# Nanobody substitutions against a type I restriction enzyme R protein domain

One aspartate on a loop of the target set the character of this site: a negative charge at the middle of the binding surface, with lysines and greasy residues around it. The target was a bacterial type I restriction enzyme R protein N-terminal domain-containing protein, and the binder was a nanobody.

Target sequence: MSNITFARNLVKGKIAETIFAQMLRETKDFTVLEFGYEKIIPELVQQGHDKKNNDIIETLRTAPDFAVINQKTKKVQLVEVKYMRNLNLKYVLEDAVRMSKSWNPSYLFIATLDGFYFDGIDDIINNGGKISMFPAEYANIELQKRYLQILIDFEGKN

Starting nanobody: QVQLVQSGGGLVQAGGSLRLSCAASVRDSIIYKMGWYRQAPGKQRELVADINSLLIPKYADSGKGRFTISRDNAKNTVYLQMNRLKPEDTAVYYCHAKVQGYDGEDAWGQGTQVTVSS

In silico complex, binder last:
């Protein structure tokens, strides 16, 4: 994998996170909060503490990106966001299993160029890595189309 | 596994129209993209149109403006409406579906002949 290809995949991951957060905020039905753990692991590695704290670091590596408050139901959900070019059943299952060790219950949102997908990690595990389409009840199809177009346009510009 | 059953096709005069249908028979599988490819004698199989789970279509240049793809997610069925047909559209048309799998599985229909007479 070239350095440019790796960097583009990282950017697609950040685009997916932005899409998830902004799409849900546009509905006005959700409060989307960043979870804030992403800075801890690099600091521990920089200070040389990573080997003595393997269990905590692994827990933090699987921490969800967001906490989402549904304003209608008052339910709070922890959501991890991923980008995948192909909706790979093995990788989806592996992610859900890793999350289940420390962050159950939580949810996985996956952006692809073909649509958005979303399920609870227990459902994903019980179904062997299968993941459902993101519900139109959370964000209607026209809204999902508009936000997916951002990802499609980025892929078309290289 | 996913099985794709095609219907439609046949012989039509130039300028005419045809509608192709393809129904997916699935058990515990999610279809993320469906579409149509075609293969004329002596040519490689080429995309005609596809449509994703958000019903966003993509069209190849050869049929742009004349062909319309649509999808019924509840029935796992994709349709291709082909208008203003030309003899150059003569080919075997194959339904295609992209399904969740370990490496992105593809499913193909049996193919249906479309013949456009001049």
């Amino acid at each position: 994998m070239s350095n440019i290809t790796f960097a583009r995949n990282l950017v697609k991951g950040k685009i997916a996170e932005t899409i998830f957060a902004q799409m849900l905020r546009e509905t006005k039905d959700f409060t989307v909060l960043e979870f804030g753990y992403e800075k801890i692991i690099p600091e521990l590695v920089q200070q040389g503490h990573d080997k003595k704290n393997n269990d905590i670091i692994e827990t933090l590596r699987t921490a969800p990106d967001f906490a989402v408050i549904n304003q209608k139901t008052k339910k709070v959900q922890l959501v991890e966001v991923k980008y995948m070019r192909n909706l790979n059943l093995k990788y989806v299952l592996e992610d859900a299993v890793r999350m289940s060790k420390s962050w159950n219950p939580s949810y996985l949102f996956i952006a692809t160029l073909d649509g958005f997908y979303f399920d609870g990690i227990d459902d994903i595990i019980n179904n062997g890595g299968k993941i459902s389409m993101f519900p139109a009840e959370y964000a209607n199809i026209e809204l999902q189309k508009r936000y997916l177009q951002i990802l499609i346009d980025f892929e078309g510009k290289n | 596994q996913v099985q794709l059953v095609q219907s439609g096709g046949g012989l039509v005069q130039a300028g005419g129209s045809l509608r192709l249908s393809c129904a997916a028979s699935v058990r515990d599988s999610i279809i993320y993209k469906m579409g149509w490819y075609r293969q004329a004698p002596g040519k490689q199989r080429e995309l005609v149109a596809d449509i994703n789970s958000l019903l966003i279509p993509k069209y190849a240049d050869s049929g742009k403006g004349r062909f319309t793809i649509s999808r019924d997610n509840a029935k796992n069925t994709v349709y291709l409406q082909m208008n203003r047909l030309k003899p150059e559209d003569t080919a075997v048309y194959y339904c295609h579906a992209k399904v969740q799998g370990y490496d992105g599985e593809d499913a193909w229909g049996q193919g249906t002949q479309v013949t456009v007479s001049s």

That aspartate was D114. In the starting design, the binder's K33 formed a salt bridge with it, while N52 and S53 also made contact. Nearby, the binder's L54 sat among the target's G115, I141, Q144, K145 and L148, and its third loop (CDR3) ran along the target's L87, L89 and G129. Binder positions were counted straight along the chain, not by an antibody numbering scheme.

Structures and verdicts alike came from computation: whether a substitution strengthened, weakened or preserved binding was predicted, never measured. Each mutant was built on the current lead and compared with it.

## I30→L

This mutant changed one CDR1 residue, I30, to leucine. It outperformed the current lead in silico and became the new lead. The isoleucine had made only slight contact with the target's I131 and S132, whereas L30 rested against Y117. Leucine's differently branched side chain probably gave the nonpolar contact a better fit.

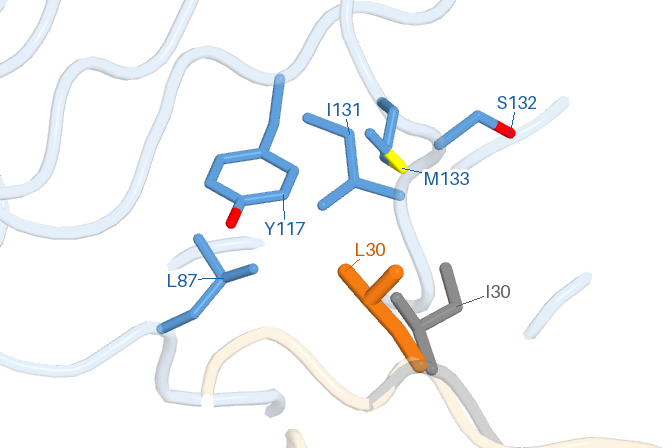
The I30→L substitution, with the old side chain in gray, the new one in orange and target residues including Y117 and I131 in blue. In every panel, a dashed line is a polar contact in that particular model; the text goes by what most predictions agree on, which may be fewer bonds.

## D28→T, L30→F and Y102→L

Two substitutions fell in CDR1 and one, Y102→L, in CDR3. The mutant was predicted to bind far worse, so the lead stayed in place. D28 had bonded to the target's K130 through its backbone, and T28 kept no lasting contact. F30 left Y117 for K130 and I131, and L102 lost most of the tyrosine's contact with N88, L89 and K90. Fewer anchors at both ends of the interface may explain the drop, but the three changes could not be separated.

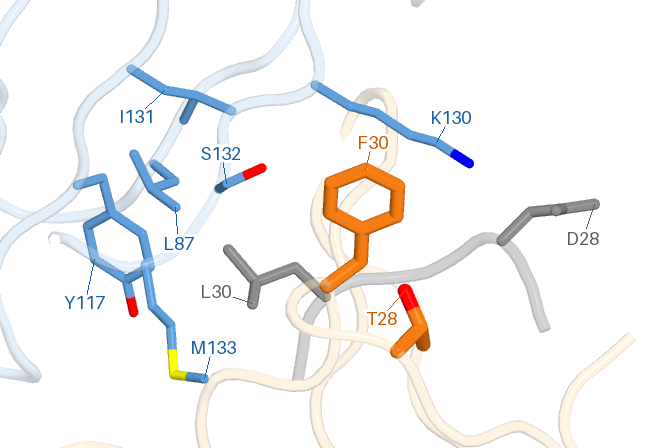
The L30→F and D28→T substitutions near the target's Y117, K130 and I131.

## Q100→W

Here Q100, in CDR3, became tryptophan. In silico the mutant underperformed the current lead by a wide margin and was dropped. The glutamine had lain against the target's L87 and L89 while its side chain bonded to the backbone of G129 and I131. With W100 the model gave no reliable placement, so its contacts could not be read. Tryptophan's bulk was a plausible obstacle.

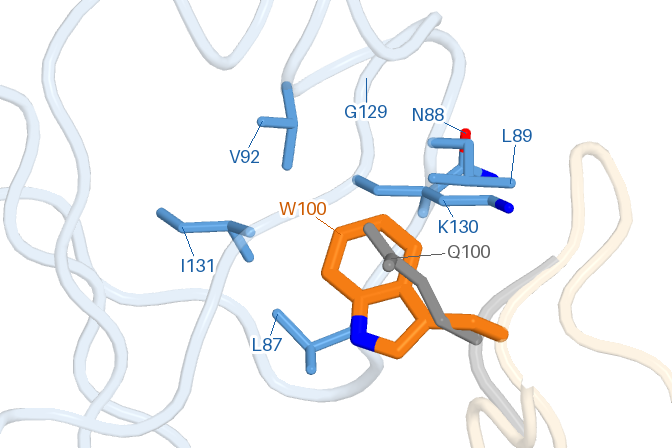
The Q100→W substitution beside the target's L87, L89, G129 and I131.

## S53→I

The substitution replaced S53 in CDR2 with isoleucine. The mutant was predicted to bind far more weakly, and the lead was kept. S53 had bonded to D114 through both backbone and side chain, and to Y117 as well. I53 still touched Y117 and M133, but all of those hydrogen bonds were gone. A nonpolar side chain cannot replace serine's hydroxyl, which likely accounted for much of the loss.

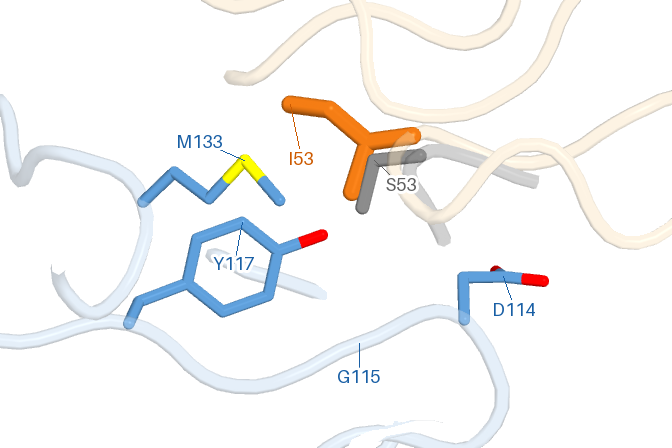
The S53→I substitution near the target's D114, Y117 and M133.

## L54→F, L55→F and Y102→E

Two neighboring CDR2 leucines became phenylalanine, and Y102 in CDR3 became glutamate. Predicted binding was far worse, and the lead did not change. L54 had filled a patch formed by the target's G115, I141, Q144, K145 and L148; L55 had only grazed K145; Y102 had touched N88, L89 and K90. The mutant's placement was unreliable, so the contacts neither explained the result nor showed which substitution caused it.

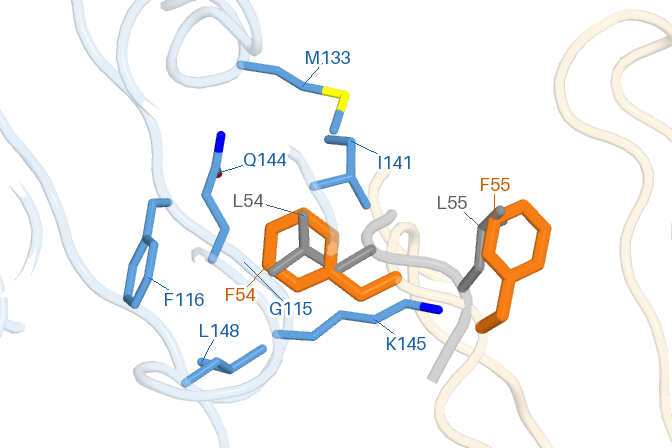
The L54→F and L55→F substitutions near the target's I141, Q144, K145 and L148.

## N52→W

In this mutant N52, a CDR2 residue, was changed to tryptophan. It fell far short of the current lead in silico and was not carried forward. The asparagine had sat against the target's D114. No dependable pose emerged for W52, leaving its new contacts unknown. A large aromatic group was probably hard to fit where a small polar one had been.

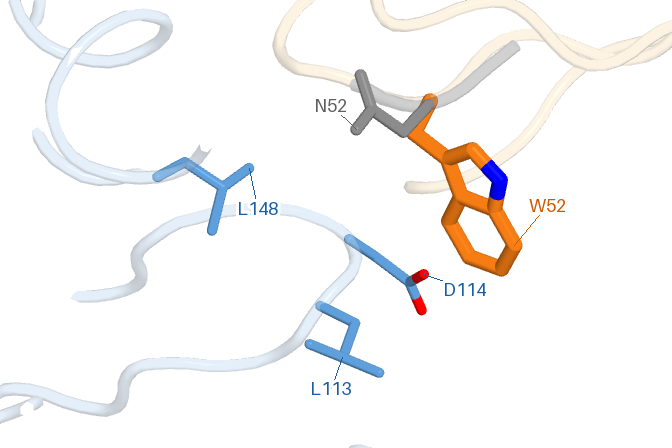
The N52→W substitution near the target's L113, D114 and L148.

## Y32→L

Y32, in CDR1, was replaced by leucine. The mutant was predicted to bind better and became the current lead. The tyrosine had rested on the target's L87, D114 and Y117, and L32 touched the same three. Differences appeared elsewhere: the binder's N52 gained a side-chain bond to the backbone of L113, and I56 reached L148 and I152. The more compact nonpolar side chain may have let the neighboring loops settle closer.

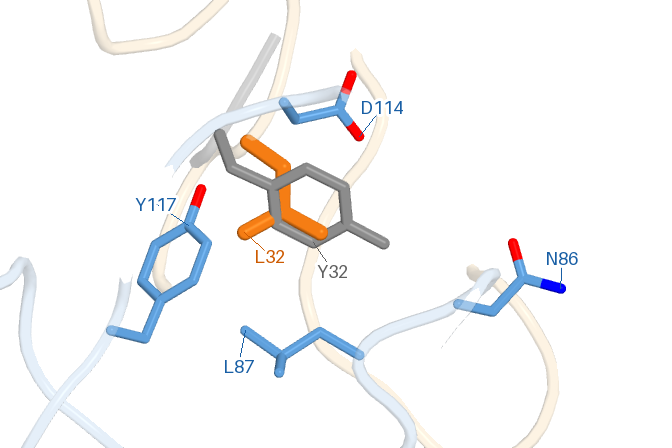
The Y32→L substitution near the target's L87, D114 and Y117.

## Q100→M

Q100 was substituted again, this time by methionine. The mutant was predicted to bind more weakly, so the lead remained. M100 kept the contacts with the target's L87 and L89 and added I131, but the side-chain bond to the backbone of G129 disappeared. Methionine lacks glutamine's polar amide, and the extra nonpolar contact apparently did not make up for it.

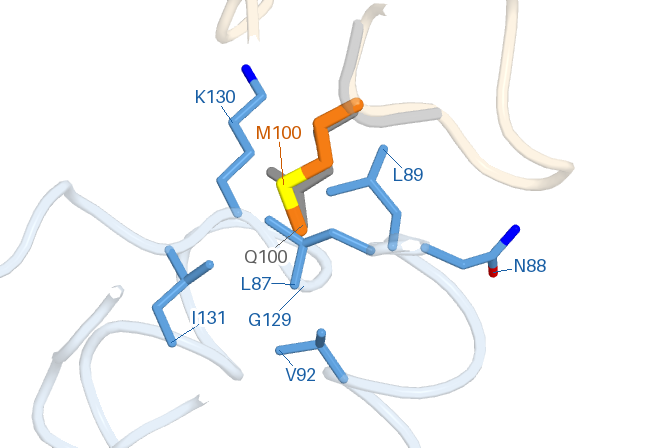
The Q100→M substitution near the target's L87, L89, G129 and I131.

## L32→F, L55→F and Q100→A

This mutant combined changes in all three binding loops. It was predicted to bind far worse than the current lead, which was retained. F32 still touched the target's L87 and D114 but not Y117. F55 made only light contact with I141 and K145. A100 kept L89 while losing L87 and the bond to G129. The shortened side chain at 100 probably contributed, though the combination hid each substitution's share.

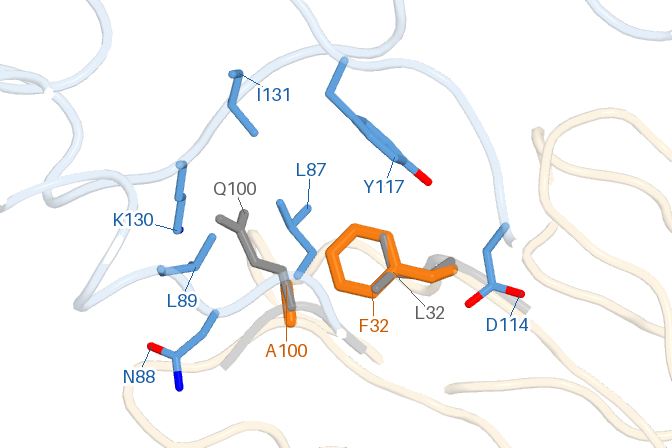
The Q100→A and L32→F substitutions near the target's L87, L89, D114 and Y117.

## Y102→R

Arginine took the place of Y102 in CDR3. In silico the mutant performed about as well as the current lead, and the lead was left unchanged. The tyrosine's backbone bond to the target's N88 was lost, and R102 only brushed N88 and L89. Judged by contacts alone, a drop might have been expected, so they did not explain the even result.

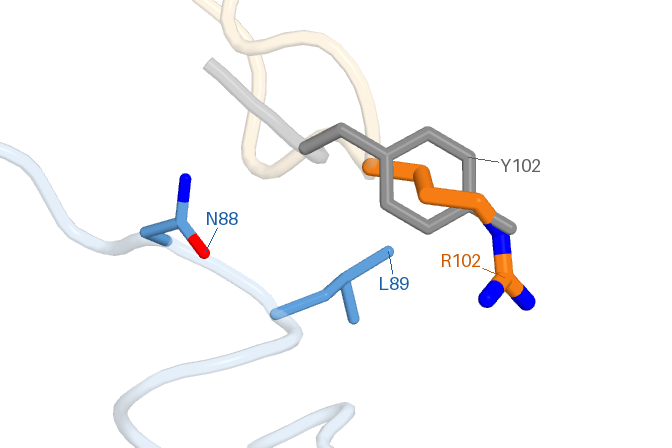
The Y102→R substitution near the target's N88 and L89.

## K33→R, L55→D and K58→N

One CDR1 residue and two CDR2 residues changed together. The mutant outperformed the current lead in silico and replaced it. R33 kept the salt bridge with the target's D114 and added a side-chain bond to the backbone of L113. D55, like L55, only skimmed K145, and position 58 had no lasting contact before or after. Arginine's positive charge and extra hydrogen-bonding capacity suited this spot, but the gain could not be assigned to it alone.

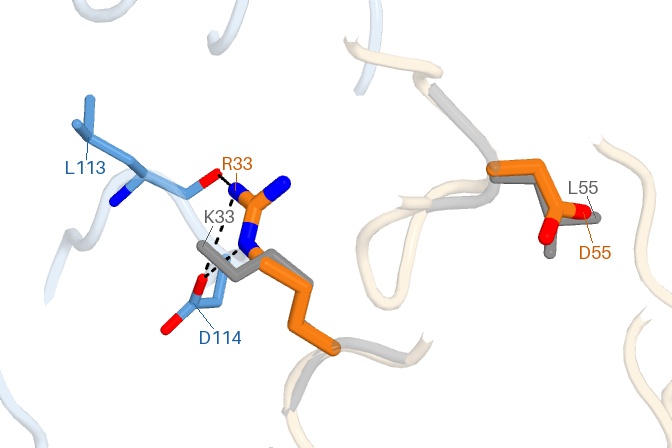
The K33→R and L55→D substitutions near the target's L113 and D114.

## D106→E

D106, in CDR3, was lengthened to glutamate. Predicted binding was essentially unchanged, and the lead stayed as it was. Neither side chain had a lasting contact with the target. Both carry a negative charge, so a neutral result was unsurprising.

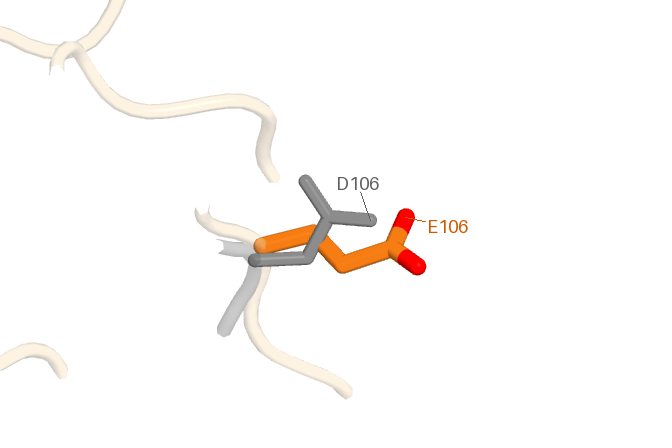
The D106→E substitution, with no target residue close enough to be drawn.

## L32→S

Position 32 changed from leucine to serine. This mutant was predicted to bind worse, and the substitution was dropped. S32 formed a hydrogen bond with the target's D114 but gave up L87 and Y117. Elsewhere, the binder's S53 lost its bond to Y117 and Q100 its bond to G129. Serine was probably too small and polar to replace leucine's nonpolar contact.

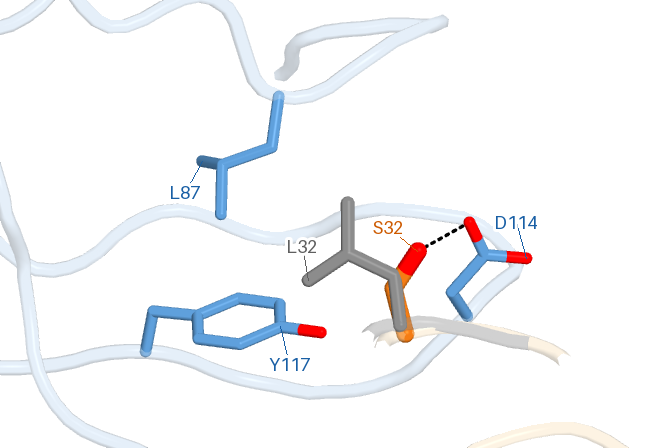
The L32→S substitution near the target's L87, D114 and Y117.

## L30→V, L32→H and Q100→Y

Two CDR1 leucines and the CDR3 glutamine changed at once. Predicted binding was far weaker, so the lead held. V30 lost the target's Y117, and H32 bonded to Y117 but lost L87. Y100 actually gained contacts around K130 and I131, yet the binder's G101 lost its backbone pairing with L89. Trading nonpolar CDR1 contacts for a smaller and a more polar side chain may have hurt, although no single change could be blamed.

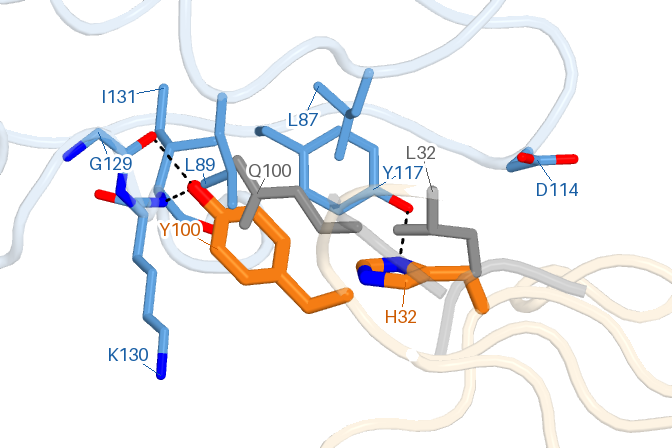
The Q100→Y and L32→H substitutions near the target's L87, L89, Y117 and I131.

## L32→F

This time phenylalanine at position 32 was tested alone. The mutant underperformed the current lead in silico and was not kept. F32 held on to the target's L87 and D114 but lost Y117, and the binder's K98 no longer touched D114. The flat aromatic ring seemingly matched this pocket less well than leucine.

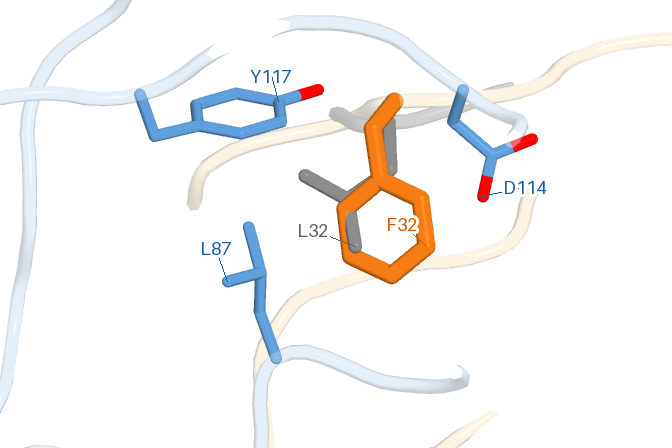
The L32→F substitution near the target's L87, D114 and Y117.

## L32→R

Leucine 32 gave way to arginine. The mutant was predicted to bind less tightly, and the current lead survived. R32 formed a salt bridge with the target's D114 and bonded to the backbone of R85, but lost Y117. Meanwhile the binder's R33 lost its bond to L113, and K98 lost its contacts with N86 and D114. Another positive charge beside R33 and K98 may have been more than the single aspartate could satisfy.

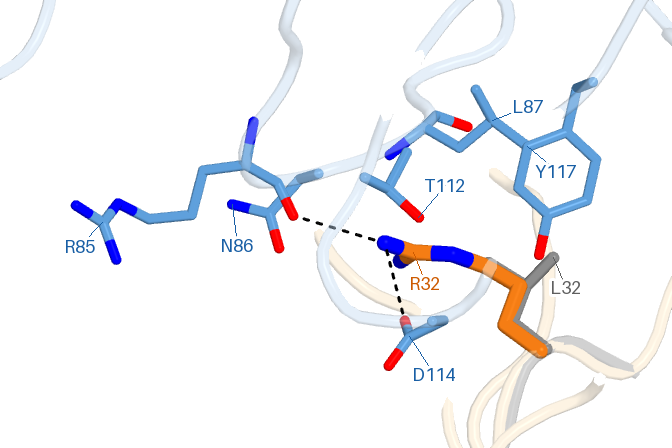
The L32→R substitution near the target's R85, L87, D114 and Y117.

## D28→L

D28, in CDR1, was changed to leucine on its own. The mutant was predicted to bind far worse than the current lead, which was kept. The backbone bond to the target's K130 vanished and L28 found no lasting contact. The binder's L30 also came away from Y117, and Q100 lost its bond to G129. Losing a negative charge near K130 may have played a part.

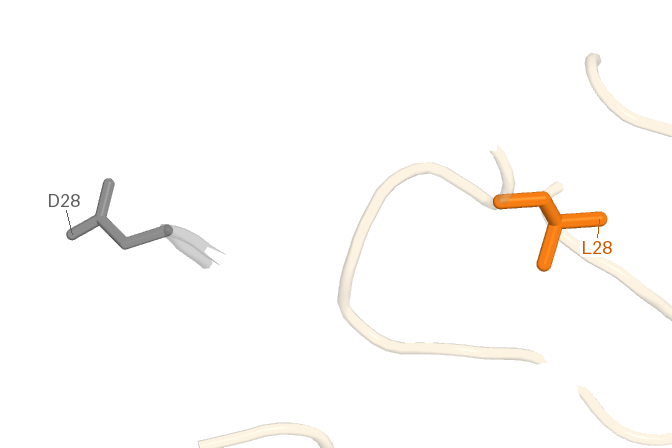
The D28→L substitution, with the old binder laid onto the new pose and no target residue close enough to be drawn.

## The overall best design

The overall best was the mutant that introduced K33→R, L55→D and K58→N, which also carried I30→L and Y32→L. It was predicted to bind far better than the starting nanobody.

Final nanobody: QVQLVQSGGGLVQAGGSLRLSCAASVRDSLILRMGWYRQAPGKQRELVADINSLDIPNYADSGKGRFTISRDNAKNTVYLQMNRLKPEDTAVYYCHAKVQGYDGEDAWGQGTQVTVSS

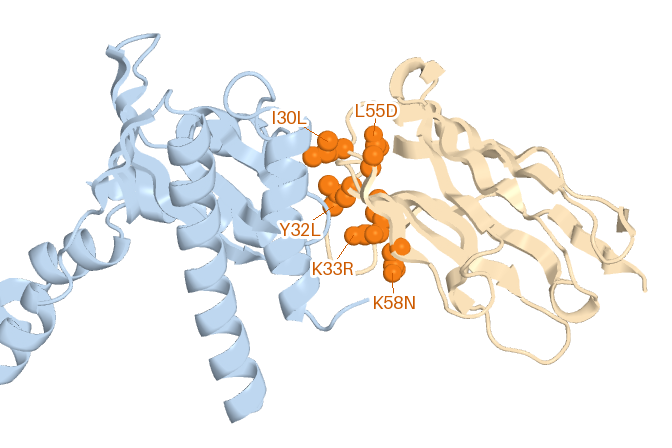
The whole final complex, with the target in pale blue, the binder in pale orange and the side chains that differ from the start as orange spheres.

## What this target wanted from a binder

The predictions favored a positive charge at position 33 facing the target's D114. Lysine served and arginine may have been better, though it was tested only alongside two other changes. Beside it, small polar residues at 52 and 53 were favored: tryptophan at 52 and isoleucine at 53 each ranked far worse in silico.

Position 32 favored a compact, nonpolar, nonaromatic side chain. Leucine did better than tyrosine, and phenylalanine, serine and arginine each did worse than leucine. Leucine also suited position 30, against Y117; phenylalanine and valine there appeared only in poorly ranked combinations.

At position 100, glutamine paired nonpolar contact with L87 and L89 with a bond to the G129 backbone. Tryptophan and methionine both lost out to it, while alanine and tyrosine were tried only in combinations. Aspartate at 28 was worth keeping, since leucine alone was predicted to be very costly there.

L54 filled the patch around I141 and L148 and was best left alone, although its replacement was never isolated. Positions 102 and 106 looked more forgiving, at least toward arginine and glutamate respectively. Above all, the predictions advised against bulky aromatics at 52 and 100, and against trading away the polar contacts around D114 and G129 for greasy ones.